Reshaping a minibinder against an EAL domain protein

A phenylalanine stood out on a helical face of our target, an EAL domain-containing protein from Erwiniaceae, with leucines, an isoleucine and histidines nearby. Facing it was a minibinder of 75 residues.

The target sequence: MIKLQQPLEIICDVLHTPAGRIVALDLHYDEPHSAAYRSVVGRLKLESLSTAQREEMLIHQLLSLESMSALLRQRQWLCCITLDFALAQRVTESAFIRHALQHLPFLRLSLSEAFPNLHDGIDNPLIRTLSEQLNTLWLSDLGAGYANLNAVQSHIFEAVRLDRRFFAENVHKSIFIVLLRQIMQMTNRLIVDGVENEAQRVMLEQQGVWALQNYLYAPLPLSKIGDLPD

The starting binder: MNRVRLLVSFLREVVENFDSEEAKRQLRVAWKLAEKFIKDPEERKIIREEFEEALDYLERRFGVREGFWSILEEN

Modelled complex:
């Protein structure tokens, strides 16, 4: 178990339509002392942290989002935070976190495709509580090898993010457009990370993809999101 | 910095809507969060005033007389 050394900087990945309009931010942390760059490579690995440490980091994000709330509401930008299973349980048990969720209407909670029993959808009590009582959910890492298409069809998730590696491995294959259209039949808001060039951006736009991650904008600190175009 | 406002609104919800023992417990939780995350001196002054007001409200609502400052200092 690694003890965190304060302070940690909240870093935002920028989600924008293929045409360039910013629609959301995805919040995470860089590793301490790796902060020369705002890249995926320097990201803090959550599995190296205790559940209590991850809960403290969530609270840090919630308090920081409150300080940015006026800007986020004015810009109509959503903000996404990814939960693992243990943290999701703590969210349902914390009066403060529930209070924060009720007071941050732009906030979205994301579950990864690896989330236990995701295929049970609303029959899973934890997923039911999160989705029906607390917050609108997103799904991350679709295609990471867990095959949770049934969860996408259940309409629990407002948005779905395609696994970056799955995209990279398949985007050059002739079948990819067919796969993409099948996914798009199951969700209105598909997010794609790892777009490499303009031809891919154009194709994704033509297919109606909702957002791209960091294609036109590099990751940046939460404190600096006012520098982004409206 | 507006991070104080989320804590302040929580304090008000707690003292208005929770029963006596749960309200005390949640005030202690909120105090620890404030000590951990609110470092700016002006923000700390504001949050201390809000905690004093919350404890006064709890006293009026439930008649809690002994140890309400000790509730905060239990860390």
């Amino acid at each position: 178990m690694i003890k965190l050394q304060q302070p940690l900087e909240i870093i935002c990945d920028v989600l924008h339509t293929p045409a360039g309009r910013i629609v959301a931010l995805d919040l995470h942390y860089d590793e301490p002392h790796s902060a020369a760059y705002r890249s995926v490579v320097g990201r803090l690995k959550l599995e190296s942290l205790s559940t209590a440490q991850r809960e403290e980091m969530l609270i840090h994000q919630l308090l920081s989002l409150e300080s940015m709330s006026a800007l986020l509401r004015q810009r109509q930008w959503l903000c996404c935070i990814t939960l693992d299973f243990a943290l999701a349980q703590r969210v349902t048990e914390s009066a403060f976190i529930r209070h924060a969720l009720q007071h941050l209407p732009f906030l979205r909670l994301s579950l990864s495709e690896a989330f236990p029993n995701l295929h049970d959808g609303i029959d899973n009590p934890l997923i039911r509580t999160l989705s029906e009582q607390l917050n609108t959910l997103w799904l991350s890492d679709l295609g990471a090898g867990y095959a949770n298409l049934n969860a996408v069809q259940s309409h629990i998730f407002e948005a779905v993010r395609l696994d970056r590696r799955f995209f990279a491995e398949n985007v050059h294959k002739s079948i990819f457009i067919v796969l993409l259209r099948q996914i798009m039949q199951m969700t209105n808001r598909l997010i794609v990370d790892g777009v490499e060039n303009e031809a891919q951006r154009v194709m994704l736009e033509q297919q109606g993809v909702w957002a791209l991650q960091n294609y036109l904008y590099a990751p940046l600190p939460l404190s600096k999101i006012g520098d982004l175009p409206d | 910095m507006n991070r104080v406002r989320l804590l302040v609104s929580f304090l008000r919800e707690v003292v208005e809507n929770f029963d006596s023992e749960e309200a005390k417990r949640q005030l202690r939780v909120a105090w620890k969060l404030a000590e951990k995350f609110i470092k700016d001196p002006e923000e700390r002054k504001i949050i201390r005033e809000e905690f004093e007001e919350a404890l006064d409200y709890l006293e009026r609502r439930f008649g809690v007389r002994e140890g309400f400052w000790s509730i905060l200092e239990e860390n």

Every structure and binding change here was predicted by computation, and none was observed in an experiment.

That phenylalanine was the target's F96. The binder met it with L6, L7 and F10 from its first helix and L33 from its second. Around this greasy centre, the binder's R5 and K36 formed salt bridges with the target's E66 and E56. Each variant was made from the best design so far, which I'll call the parent.

The sequence containing N2V was predicted to bind the target more tightly. In the binder's opening loop, asparagine had rested against the target's S67, and valine only grazed it. However, the binder's M1 now reached S67, its R5 hydrogen-bonded to the backbone of the target's E66, and its L6 reached the target's H103. The benefit may have come from these neighbours settling in. N2V was carried forward.

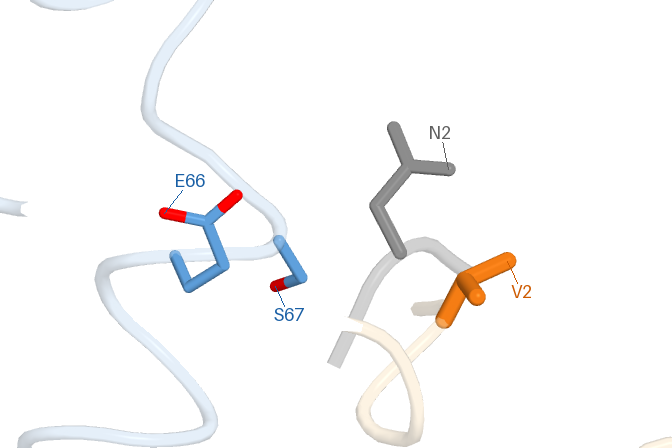
N2V beside the target's E66 and S67, with the old side chain gray, the new one orange and target residues blue, as in all the close-ups. Here and below, any dashes link polar atoms that lie close in one sampled model; the text follows the consensus of the predictions, so the two can differ.

The L6Y variant was, by prediction, a far weaker binder than its parent. This first-helix leucine had nestled among the target's L62, L63, E66, F96, A100 and H103. With tyrosine, no reliable complex emerged. Presumably a long, rigid ring with a polar tip could not fit so enclosed a space.

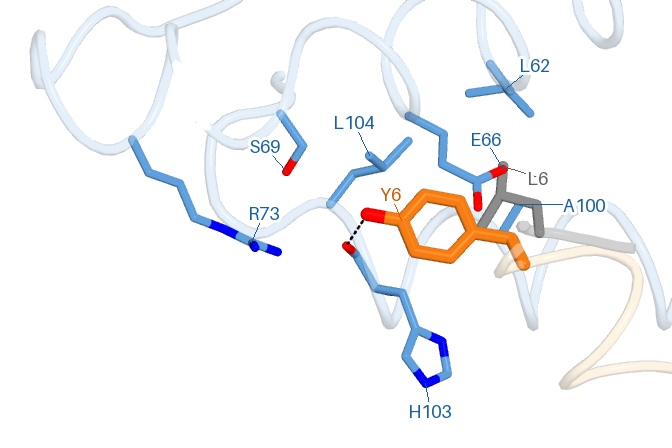
L6Y among the target's L62, E66, S69, R73, A100, H103 and L104.

For F10M, predicted binding went sharply downward. One turn along the same helix, phenylalanine had lain against the target's A95, F96 and H99, with a backbone hydrogen bond to H99. The methionine variant could not be placed with confidence. Methionine is hydrophobic too, so I suspect the flat ring was what mattered.

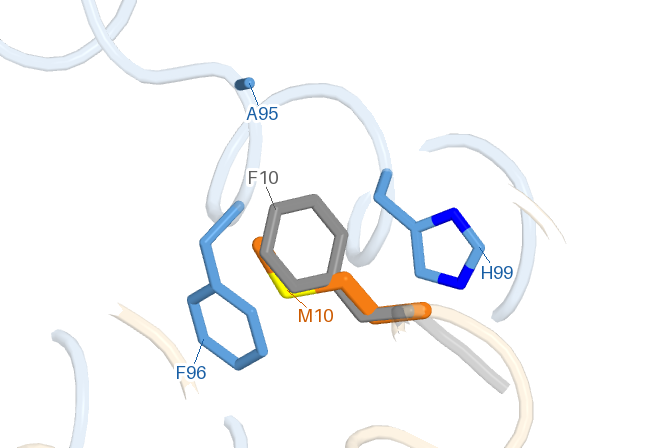
F10M with the target's A95, F96 and H99.

Against the target, V2N/R3T/L33G was computed to perform far worse than the parent. The binder's V2 had brushed the target's S67, its loop neighbour R3 had brushed H60, L63 and S64, and its L33 had covered I59 and F96. The variant's position was uncertain. Glycine removes a hydrophobic side chain and destabilizes helices, making L33G my main suspect, though it was not tested alone.

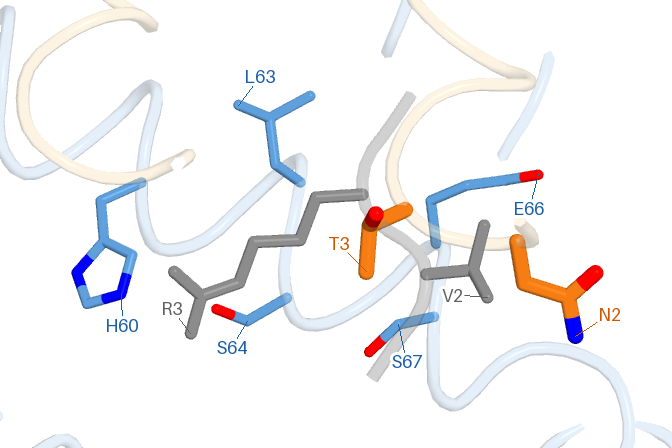
R3T and V2N near the target's H60, L63, S64, E66 and S67.

The sequence containing F37Y bound more loosely in the model. On the binder's second helix, phenylalanine had leaned on the target's E56, I59, H60 and L63. Tyrosine kept the last three and hydrogen-bonded to the backbone of E56, while the binder's R5 lost its bond to the target's E66 backbone. A new hydrogen bond need not be a gain, since a hydroxyl must shed water to make it.

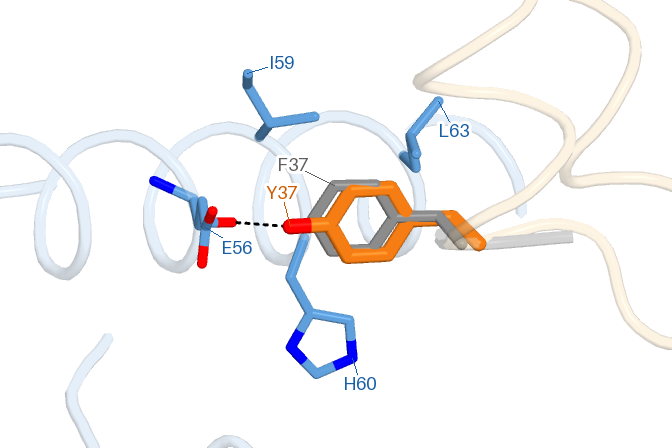
F37Y against the target's E56, I59, H60 and L63.

The M1F/F37Y variant was predicted to be about as strong a binder as the parent. The binder's terminal methionine had touched the target's S64, S67, M68 and S223, whereas phenylalanine merely skimmed S67. Its Y37 again bonded to the target's E56 backbone but left I59. Meanwhile, the binder's V2 reached the target's L63 and its R3 made a backbone hydrogen bond with S67. M1F apparently offset the tyrosine's cost, perhaps by rearranging the loop, but the parent stayed.

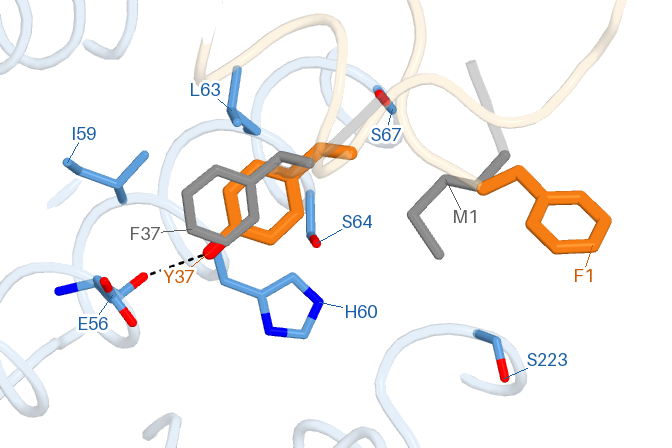
F37Y and M1F with the target's E56, I59, H60, L63, S64, S67 and S223.

With M1P/S9F/L33M, computed binding fell steeply. Proline at the binder's tip made no lasting contact, and phenylalanine at first-helix position 9 traded serine's hydrogen bond to the target's H99 for a glancing touch. Methionine at 33 still covered the target's I59 and F96. The visible losses therefore pointed toward positions 1 and 9, without clearing L33M.

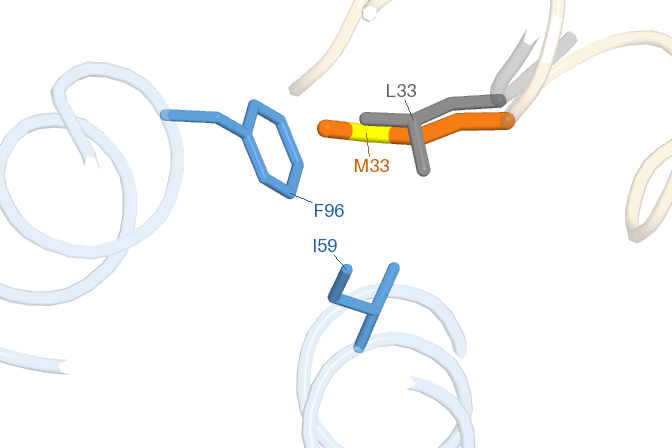
L33M beside the target's I59 and F96.

M1R/Q26R fared far worse than the parent in the prediction. The binder's M1 had occupied the patch around the target's M68, and its second-helix Q26 had rested on the target's A95. No dependable arrangement was found for the variant. Either arginine may have brought too much bulk and charge to a partly nonpolar surface.

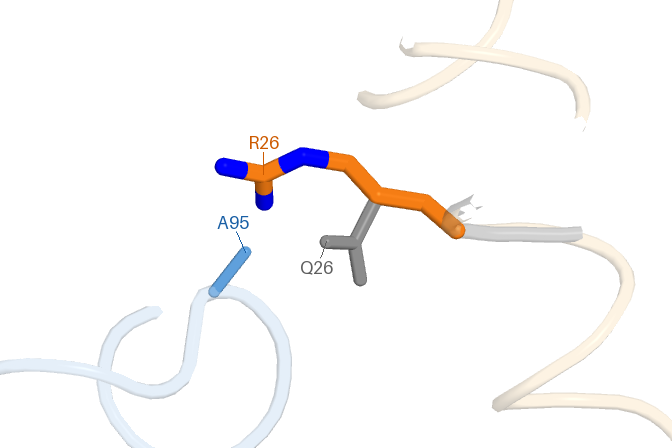
Q26R near the target's A95, with the variant laid onto the earlier design's pose.

The sequence containing R3E/S9P was expected to bind much more loosely. Glutamate, like the arginine before it, made only fleeting contact, now with the target's L63 and S67. Proline gave up the hydrogen bond to the target's H99, and the binder's E13 stopped resting against that histidine. Proline inside a helix also breaks backbone hydrogen bonding, so S9P seemed the likelier cause.

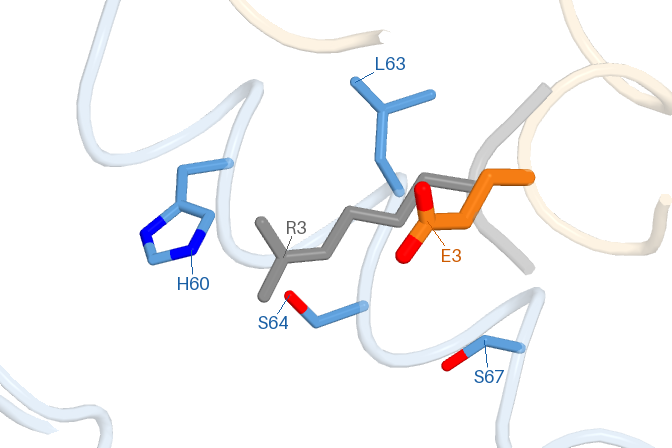
R3E near the target's H60, L63, S64 and S67.

The L33I/E35Q variant was the stronger binder in the model. Both substitutions lay on the second helix. Isoleucine covered the target's I59 and F96 as leucine had, and position 35 had no stable contact before or after. The opening loop shifted, with the binder's M1 and R3 making backbone hydrogen bonds to the target's S67 and its V2 meeting L63. Isoleucine's shape may have fitted better, or removing a negative charge may have helped, but the contacts did not settle it. This became the parent.

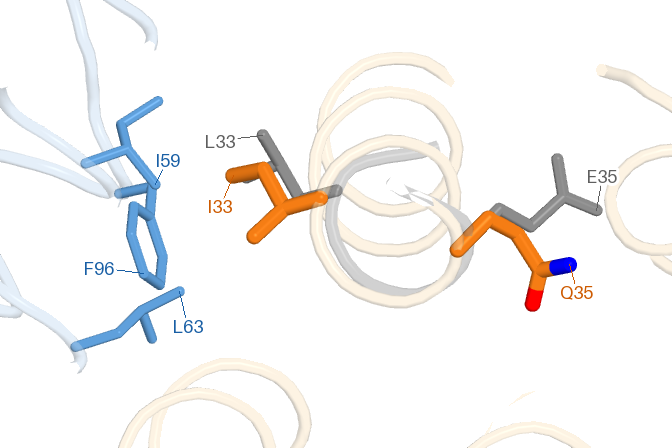
L33I and E35Q with the target's I59, L63 and F96.

For M1T/K36Y, the predicted direction was steeply downward. Threonine touched the target's S67 but lost methionine's backbone hydrogen bond there. On the second helix, lysine's salt bridge to the target's E56 disappeared, and tyrosine reached instead for the target's own N-terminus, touching its M1 and L4 and bonding to the backbone of its I2. A possibly mobile chain end was probably a poor exchange for a charge pair.

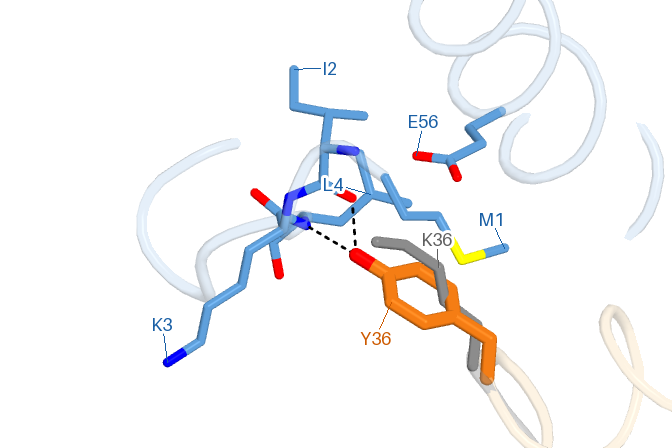
K36Y with the target's M1, I2, K3, L4 and E56.

R3Y/S20A/R61K was predicted to perform better than the parent. Arginine at 3 had offered a backbone hydrogen bond to the target's S67. Tyrosine lay against the target's L63 and S64 and hydrogen-bonded to S64, while the binder's M1 settled onto S64, S67 and M68. Positions 20 and 61, on the second and third helices, remained out of steady contact. A ring with a hydroxyl plausibly suited this half-greasy, half-polar edge, although R3Y was never isolated. All three were carried forward.

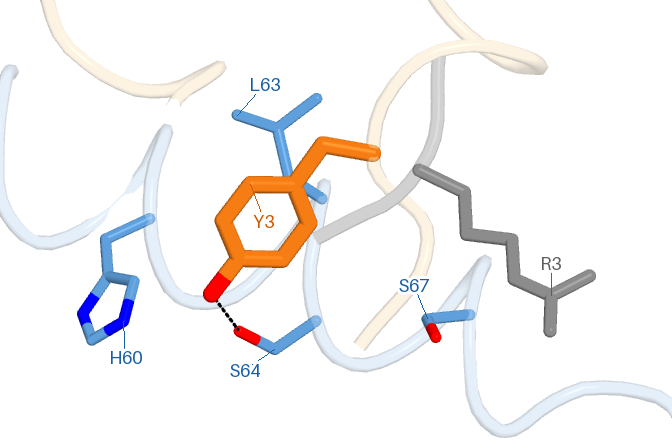
R3Y against the target's H60, L63, S64 and S67.

The sequence containing R5M/F10I was computed to bind far more loosely. On the binder's first helix, R5 had held the target's E66 by both a salt bridge and a hydrogen bond to its backbone, and F10 had covered A95, F96 and H99. The model gave no trustworthy complex. Losing either the charge or the ring could have been enough.

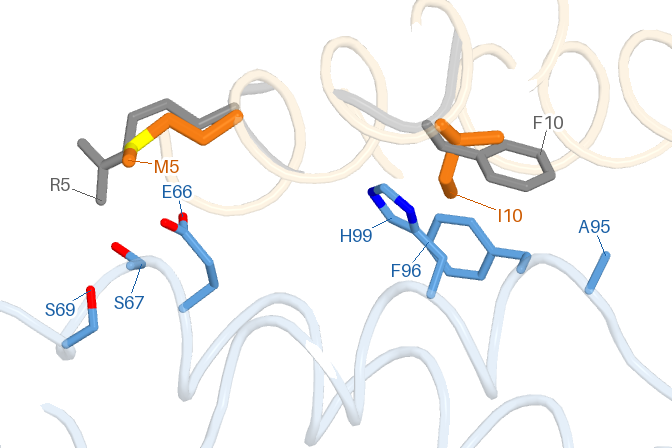
F10I and R5M near the target's E66, S67, S69, A95, F96 and H99, with the variant laid onto the earlier design's pose.

The Y3V/R5N variant was a much weaker binder by prediction. Valine kept contact with the target's L63 but lost S64, and asparagine, short and neutral, let go of E66. The binder's M1 also left its patch. Shortening both side chains seemed to loosen this whole end of the interface.

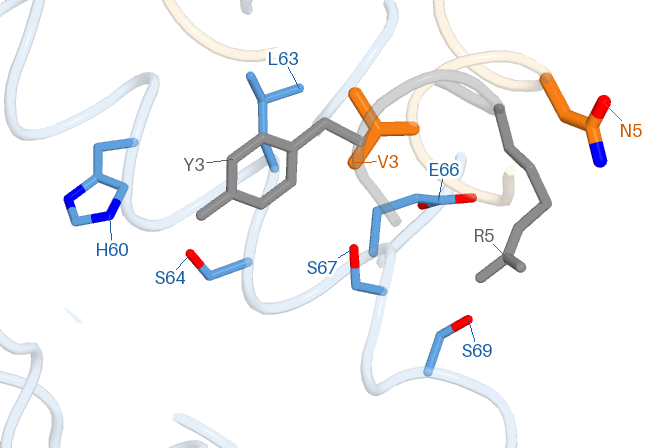
Y3V and R5N with the target's H60, L63, S64, E66, S67 and S69.

With F10L, predicted binding dropped sharply. Where the binder's phenylalanine had covered the target's A95, F96 and H99, leucine left no convincing bound structure. Together with F10M, this suggested that hydrophobicity alone was insufficient, and that the target's aromatic side chains favored a ring as their partner.

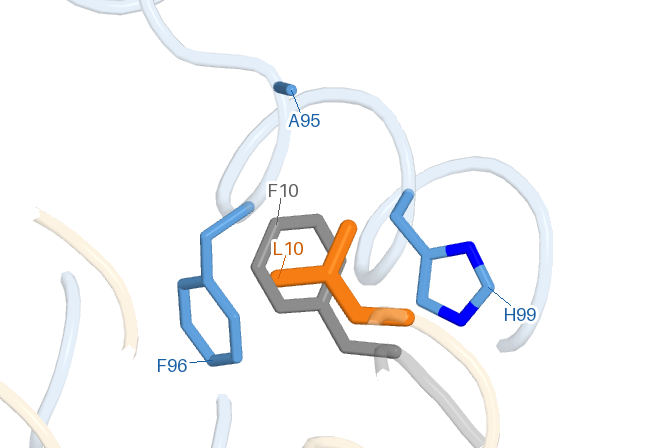
F10L with the target's A95, F96 and H99.

Against the target, R5Q/F37E did far worse than the parent in the model. Glutamine made a backbone hydrogen bond with the target's E66 but could not form the salt bridge. Glutamate at 37 bonded to the target's H60 and still touched L63, yet lost I59 and E56. An acid near the target's E56, on a largely greasy patch, was probably unwelcome, though the two costs could not be separated.

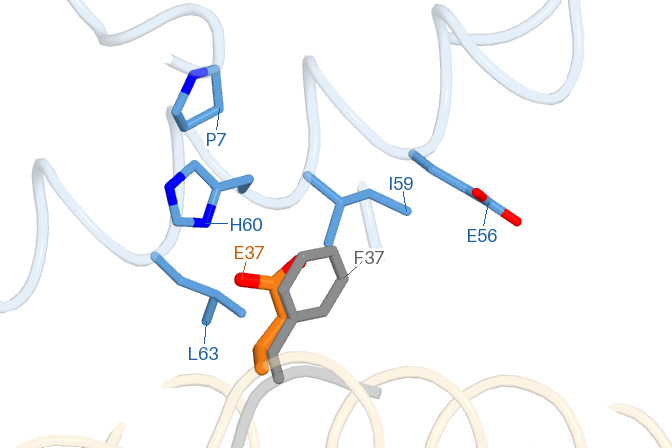
F37E among the target's P7, E56, I59, H60 and L63.

The best design overall was N2V/R3Y/S20A/L33I/E35Q/R61K, predicted to bind far better than the start, with a confidently modelled interface.

Its sequence: MVYVRLLVSFLREVVENFDAEEAKRQLRVAWKIAQKFIKDPEERKIIREEFEEALDYLERKFGVREGFWSILEEN

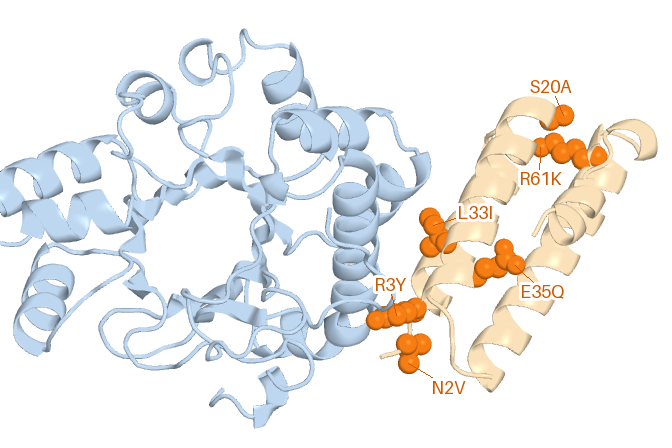
The final complex, with the target pale blue, the binder pale orange and the side chains that differ from the start as orange spheres.

So what did this target want? The predictions favored a closely fitted hydrophobic centre around its F96, with leucine at binder position 6 and phenylalanine at 10, the positions where single substitutions cost most. They also favored phenylalanine at 37 and a branched aliphatic residue at 33, isoleucine in the best design.

At the rim, on evidence mostly from combined substitutions, they favored arginine at binder position 5 and lysine at 36 for the target's E66 and E56, serine at 9 for its H99, and tyrosine at 3 for its L63 and S64. Valine at 2 helped, and methionine suited position 1. They argued against enlarging L6, removing the ring of F10, making F37 more polar, giving up either salt bridge, or putting glycine or proline into the binding helices.